Side-chain edits in a minibinder against a transketolase-like domain

The starting design is an 85-residue minibinder that lays its first helix across a transketolase-like pyrimidine-binding domain-containing protein.

Target sequence: MMSHTNTQRHNSRARFFQGLIKLAEKDSSIILLTNDVGYSFVEKFAQLYPKQFLNCGIMEQTITGIAAGLALAGKKPYYYSMIPFVIMRNYEQLRNDILLQGLNVKLVAVQGGESYKFLGESHNMVCDDEDIKLLTHLPVDIYIPGEEGDVVEKTVEATYNIQKPAYIRL

Starting binder: MEKKEIFRVGDDGKFIITEDENGNVSFTINSTDLSLTELLAIFGYLALLATSKGIELPSVDLEGLSIDEMIEKLIKVIEEINKKN

Along that helix, binder T37, L40 and A41 meet target helix residues L72, G65 and G69, respectively, while binder A47, L48 and S52 cover neighboring strands and a loop. The binder's first strand adds F7 to the interface. Every structure and outcome here is computed, and none comes from an assay. Each candidate is made from, and compared with, the best design so far.

1. L48H replaces a binder leucine that rests against target I31, K51 and Q52. The edit is computed to be strongly unfavorable, and no reliable pose emerges. A polar ring is probably a poor partner for the hydrocarbon side chain of target I31.

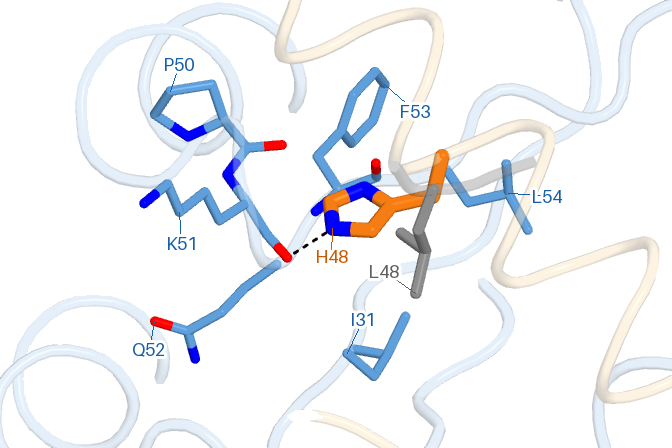
L48H is shown near target I31, K51 and Q52, with the old side chain gray, the new one orange and target residues blue. Throughout, dashed lines are the polar contacts of just the one model drawn; the text counts only contacts that most of the models share.

2. L40F puts an aromatic ring in place of the leucine lying on target G65. This candidate underperforms by a wide margin in silico. Its placement on the target is uncertain, and the contacts do not explain the loss.

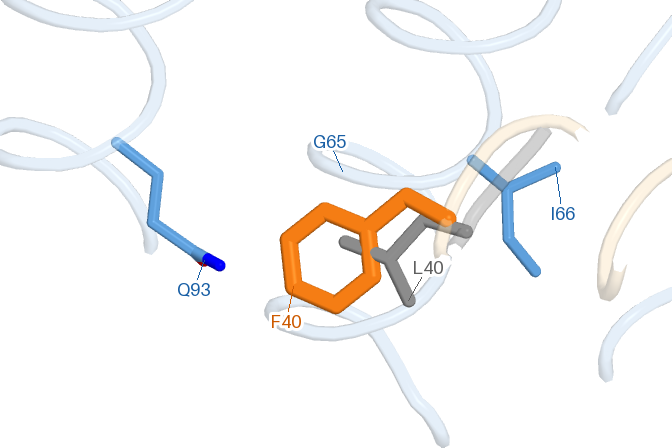
L40F is overlaid on the earlier pose beside target G65, I66 and Q93.

3. S52D gives a negative charge to the helix position touching target K51. The calculation disfavors it. Although aspartate could in principle pair with lysine, no dependable pose supports such a pairing, and the site may prefer the smaller serine.

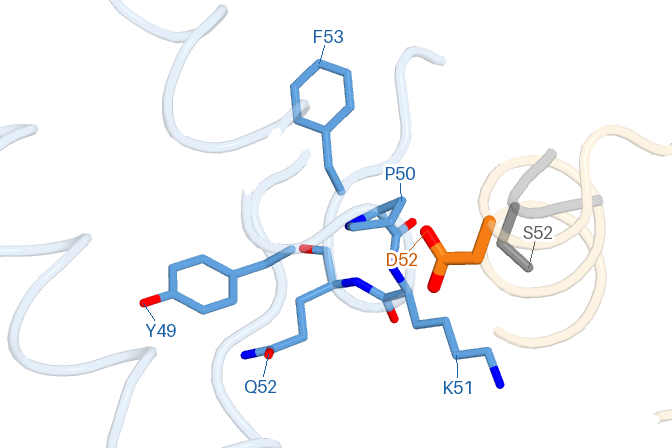
S52D is overlaid on the earlier pose near target P50, K51 and Q52.

4. F7I removes the ring that the binder's first strand sets against target A73 and K75. The result is computed to be highly unfavorable, with no settled pose. A shorter, branched side chain may fail to cover the alanine and the hydrocarbon stem of the lysine.

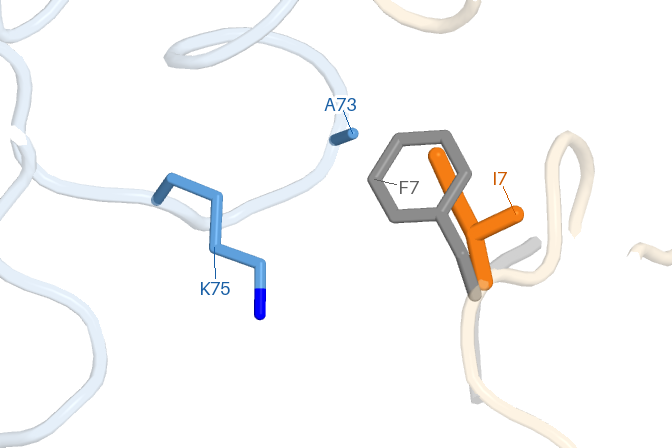
F7I is superimposed on the earlier pose with target A73 and K75.

5. L40F/S52D alters the contacts with target G65 and K51 together. The pair is strongly disfavored by the calculation and cannot be placed reliably. Each edit also loses alone on this design, and neither appears to compensate for the other.

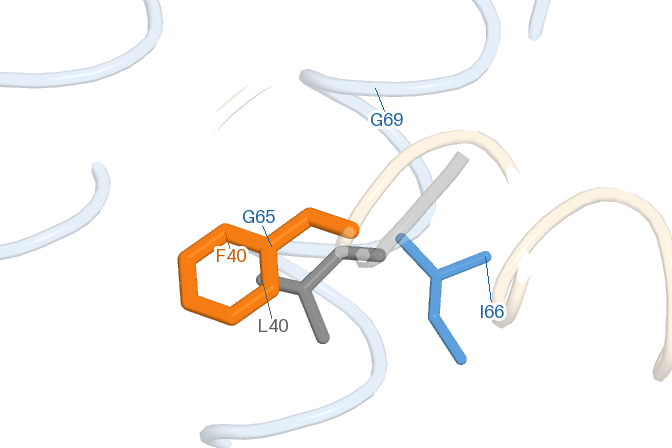
L40F is laid onto the earlier pose near target G65, I66 and G69.

6. L40F/E63L changes the leucine over target G65 and a binder loop glutamate that grazes target Q61. It underperforms severely in silico, leaving the pose unresolved. Making the loop more hydrophobic evidently does not rescue L40F here.

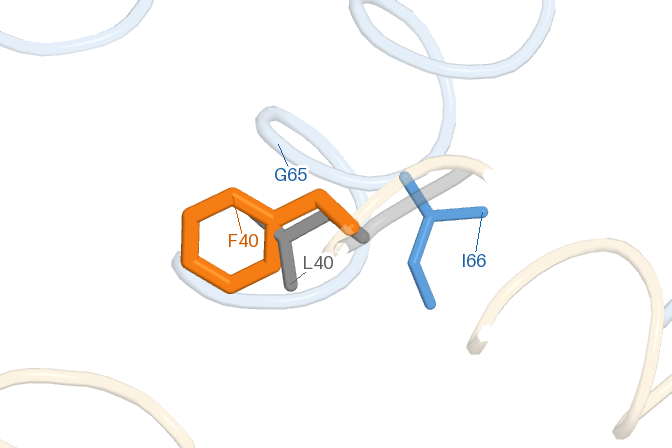
L40F appears on the earlier pose with target G65 and I66.

7. Y45V shortens a first-helix tyrosine that only brushes target L70. The calculation heavily disfavors the edit and yields no trustworthy pose. So light a contact hardly explains this; the ring may support the binder's own fold, or valine may suit the helix poorly.

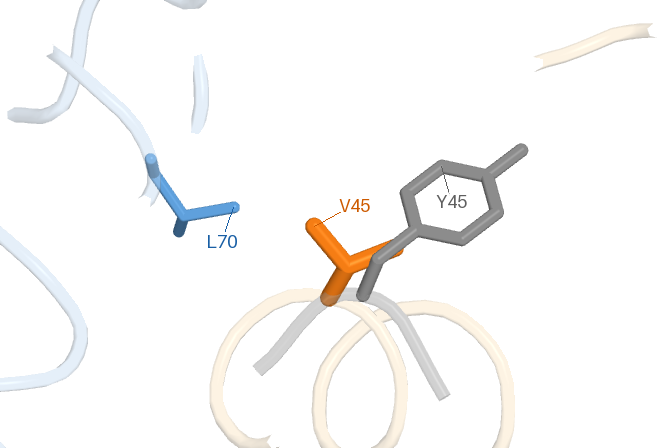
Y45V is overlaid on the earlier pose beside target L70.

8. L40Y/D61N replaces the leucine on target G65 and a loop aspartate with no lasting target contact. The candidate performs about the same in silico and is not kept. Binder Y40 spans target T62, G65 and I66, and binder N61 skims target Q61, but binder L48 loses target Q52. These changes may offset one another.

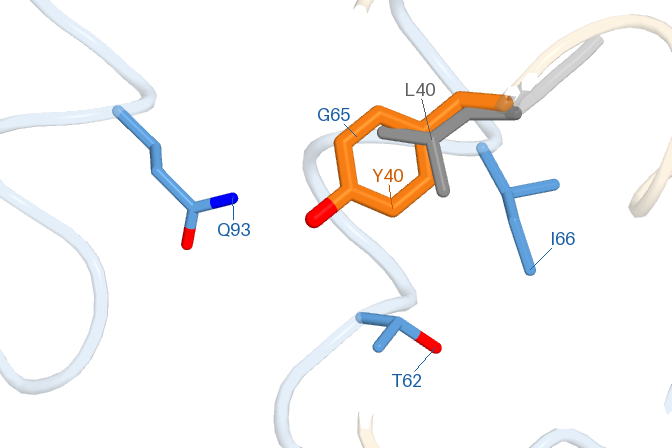
L40Y is shown with target T62, G65, I66 and Q93.

9. L48I/M70F edits the leucine against target I31, K51 and Q52, plus a second-helix methionine without a steady target partner. It greatly outperforms the starting design in silico, and both edits are carried forward. Binder I48 keeps target I31 and K51 and trades Q52 for L54, while binder F70 still lacks a steady partner. A better fit to the hydrophobic strand residues is plausible, though neither edit is tested alone.

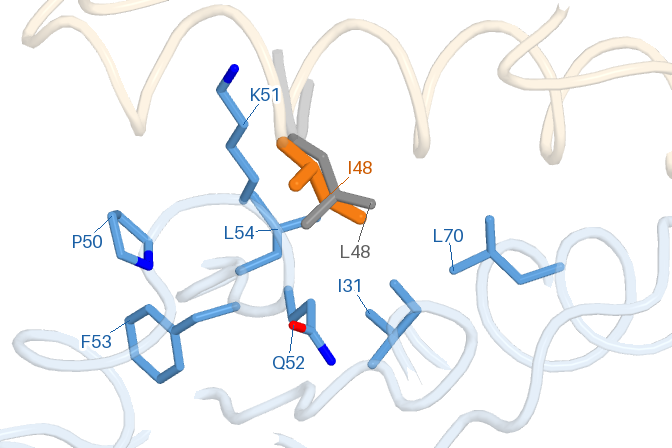
L48I is shown among target I31, K51, Q52 and L54.

10. S52T adds a methyl group to a serine that now sits against target P50 and K51. The edit is computed to be unfavorable. Threonine keeps both partners, so the contacts offer no explanation, although its branching may cost some helix stability.

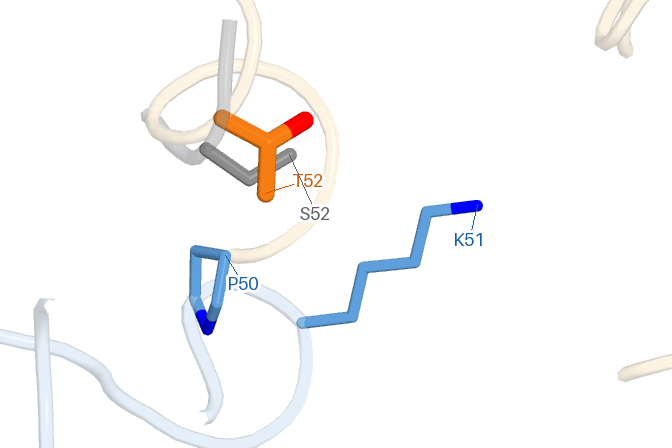
S52T appears beside target P50 and K51.

11. G44V/P58M replaces a helix glycine lightly touching target L54 and I66, and a loop proline with no persistent target contact. The calculation strongly disfavors the pair, and the pose becomes uncertain. Valine may crowd a point of close approach, but losing the proline could also matter.

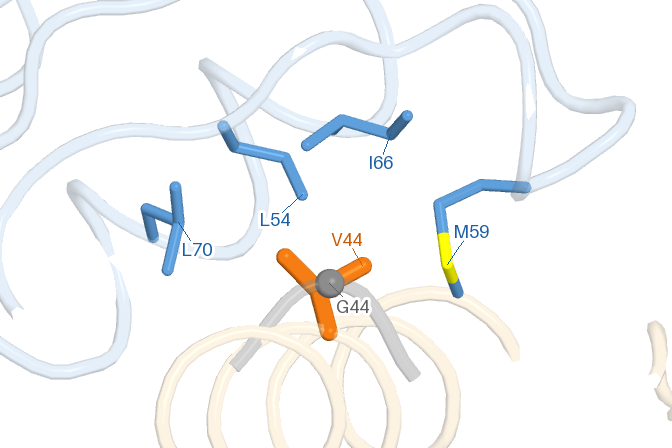
G44V is shown with target L54, M59, I66 and L70.

12. R8Y/F43P changes a strand arginine that grazes target A73 and a helix phenylalanine resting on target M59. This candidate underperforms greatly in silico. Binder Y8 still only grazes A73, and P43 has no stable target contact. Elsewhere, binder V9 gains target A73 and binder L40 loses target I66. Proline, which lacks a backbone amide hydrogen, probably disturbs the helix, though its effect is not isolated.

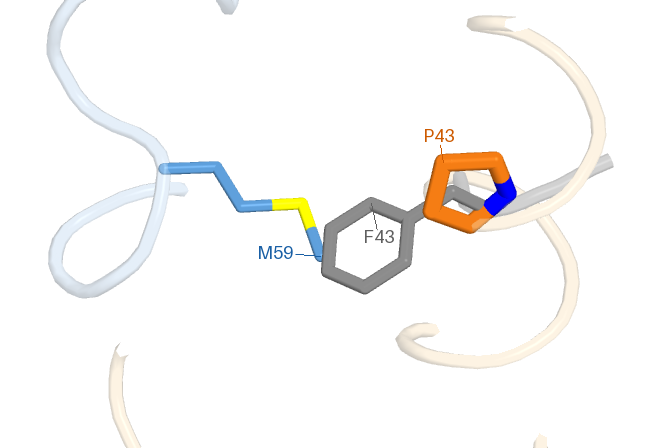
F43P appears with target M59.

13. L40F/A41P edits helix neighbors, the first lying on target G65 and I66 and the second on target G69. The combination is computed to be very unfavorable and has no reliable placement. A likely cause is proline distorting the binder helix where it meets the target helix.

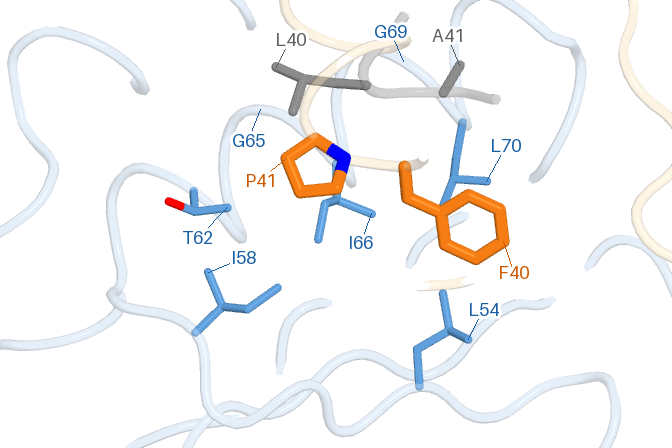
L40F/A41P is shown near target T62, G65, I66 and G69.

14. E19Y replaces a second-strand glutamate that forms a salt bridge with target K51. It is sharply disfavored by the calculation. Tyrosine makes only glancing contact with the lysine, suggesting that the charge pair contributes substantially to predicted binding.

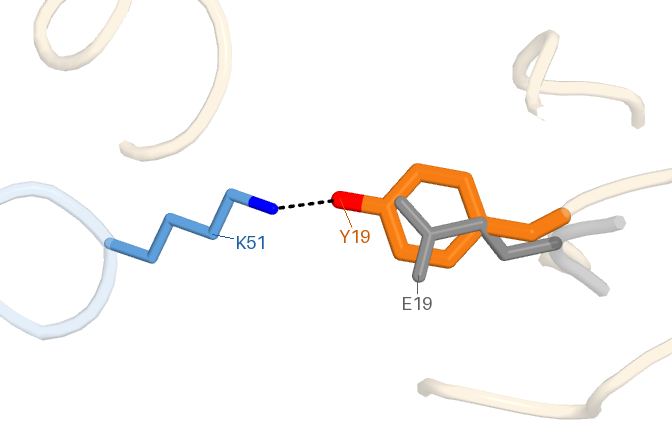
E19Y is shown beside target K51.

15. F7I/Y45N removes two binder rings, one against target A73 and K75, the other now against target L70 and K75. In silico it underperforms by a large margin, with no credible pose. Both rings may help enclose the lysine's stem, but their shares of the loss cannot be separated here.

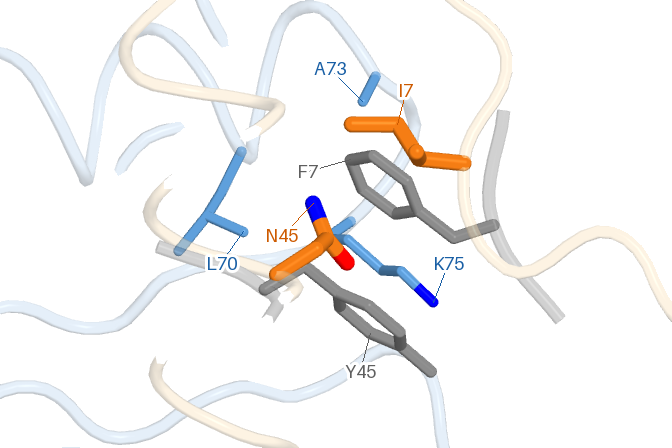
F7I/Y45N appears with target L70, A73 and K75.

16. L40F, now alone on the design carrying I48 and F70, replaces the leucine touching target G65 and I66. The edit is computed to be favorable and is carried forward. Binder F40 keeps both contacts and adds target T62, its ring probably using the space over the glycine. The same edit loses heavily in candidate 2, so L48I/M70F may seat the helix in a way that lets phenylalanine help.

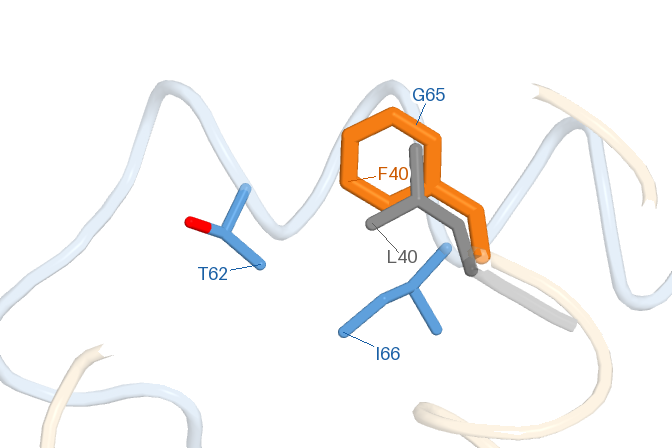
L40F is shown with target T62, G65 and I66.

17. F7W/Y45K enlarges the ring on target A73 and K75 and replaces the tyrosine that also leans on K75. The calculation finds the pair highly unfavorable and settles on no pose. Tryptophan may be too bulky, the new lysine may repel target K75, or both.

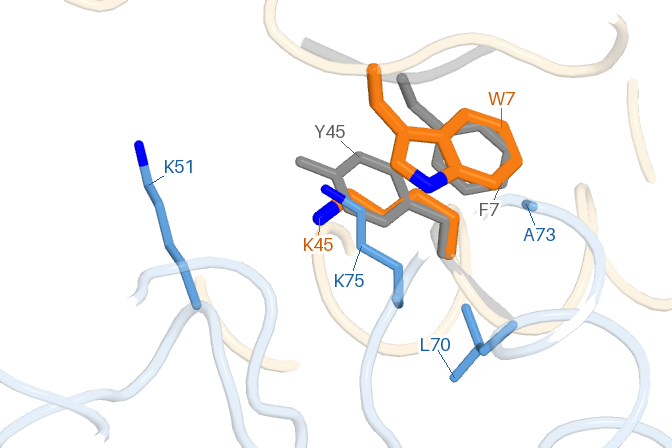
F7W/Y45K is overlaid on the earlier pose near target L70, A73 and K75.

The best design overall is candidate 16, which carries L40F/L48I/M70F. It far outperforms the start in silico, and its interface is predicted with confidence.

Final binder: MEKKEIFRVGDDGKFIITEDENGNVSFTINSTDLSLTELFAIFGYLAILATSKGIELPSVDLEGLSIDEFIEKLIKVIEEINKKN

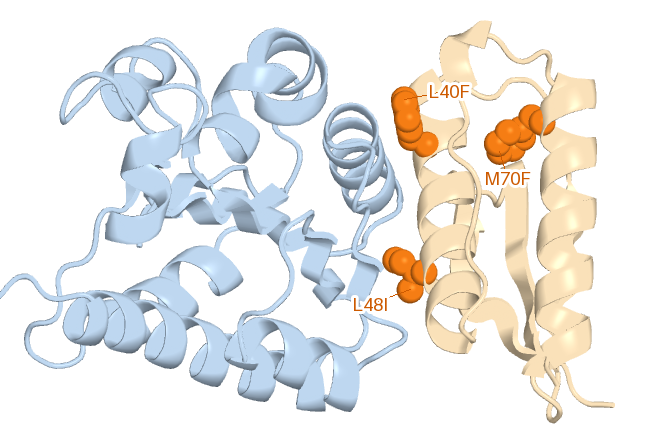
The final complex shows the target in pale blue and the binder in pale orange, with side chains that differ from the start as orange spheres.

Against this target, the predictions favor a mostly hydrophobic helix face that mixes large and small side chains. Binder I48, introduced together with F70, covers target I31, K51 and L54. With those edits in place, phenylalanine is preferred to leucine at binder position 40, over target T62, G65 and I66. Binder T37 meets target A68 and L72, and binder F43 meets target I66, while the small binder residues A41, G44 and A47 probably allow close approach.

Around that face, the predictions favor keeping the binder's aromatic F7 and Y45 beside target K75, its acidic E19 paired with target K51, and its small S52 against target P50. They argue against histidine at binder position 48, aspartate or threonine at 52, and loss of either ring or the salt bridge. Proline within the helix and added bulk at position 44 also look unfavorable, although that evidence comes only from paired edits.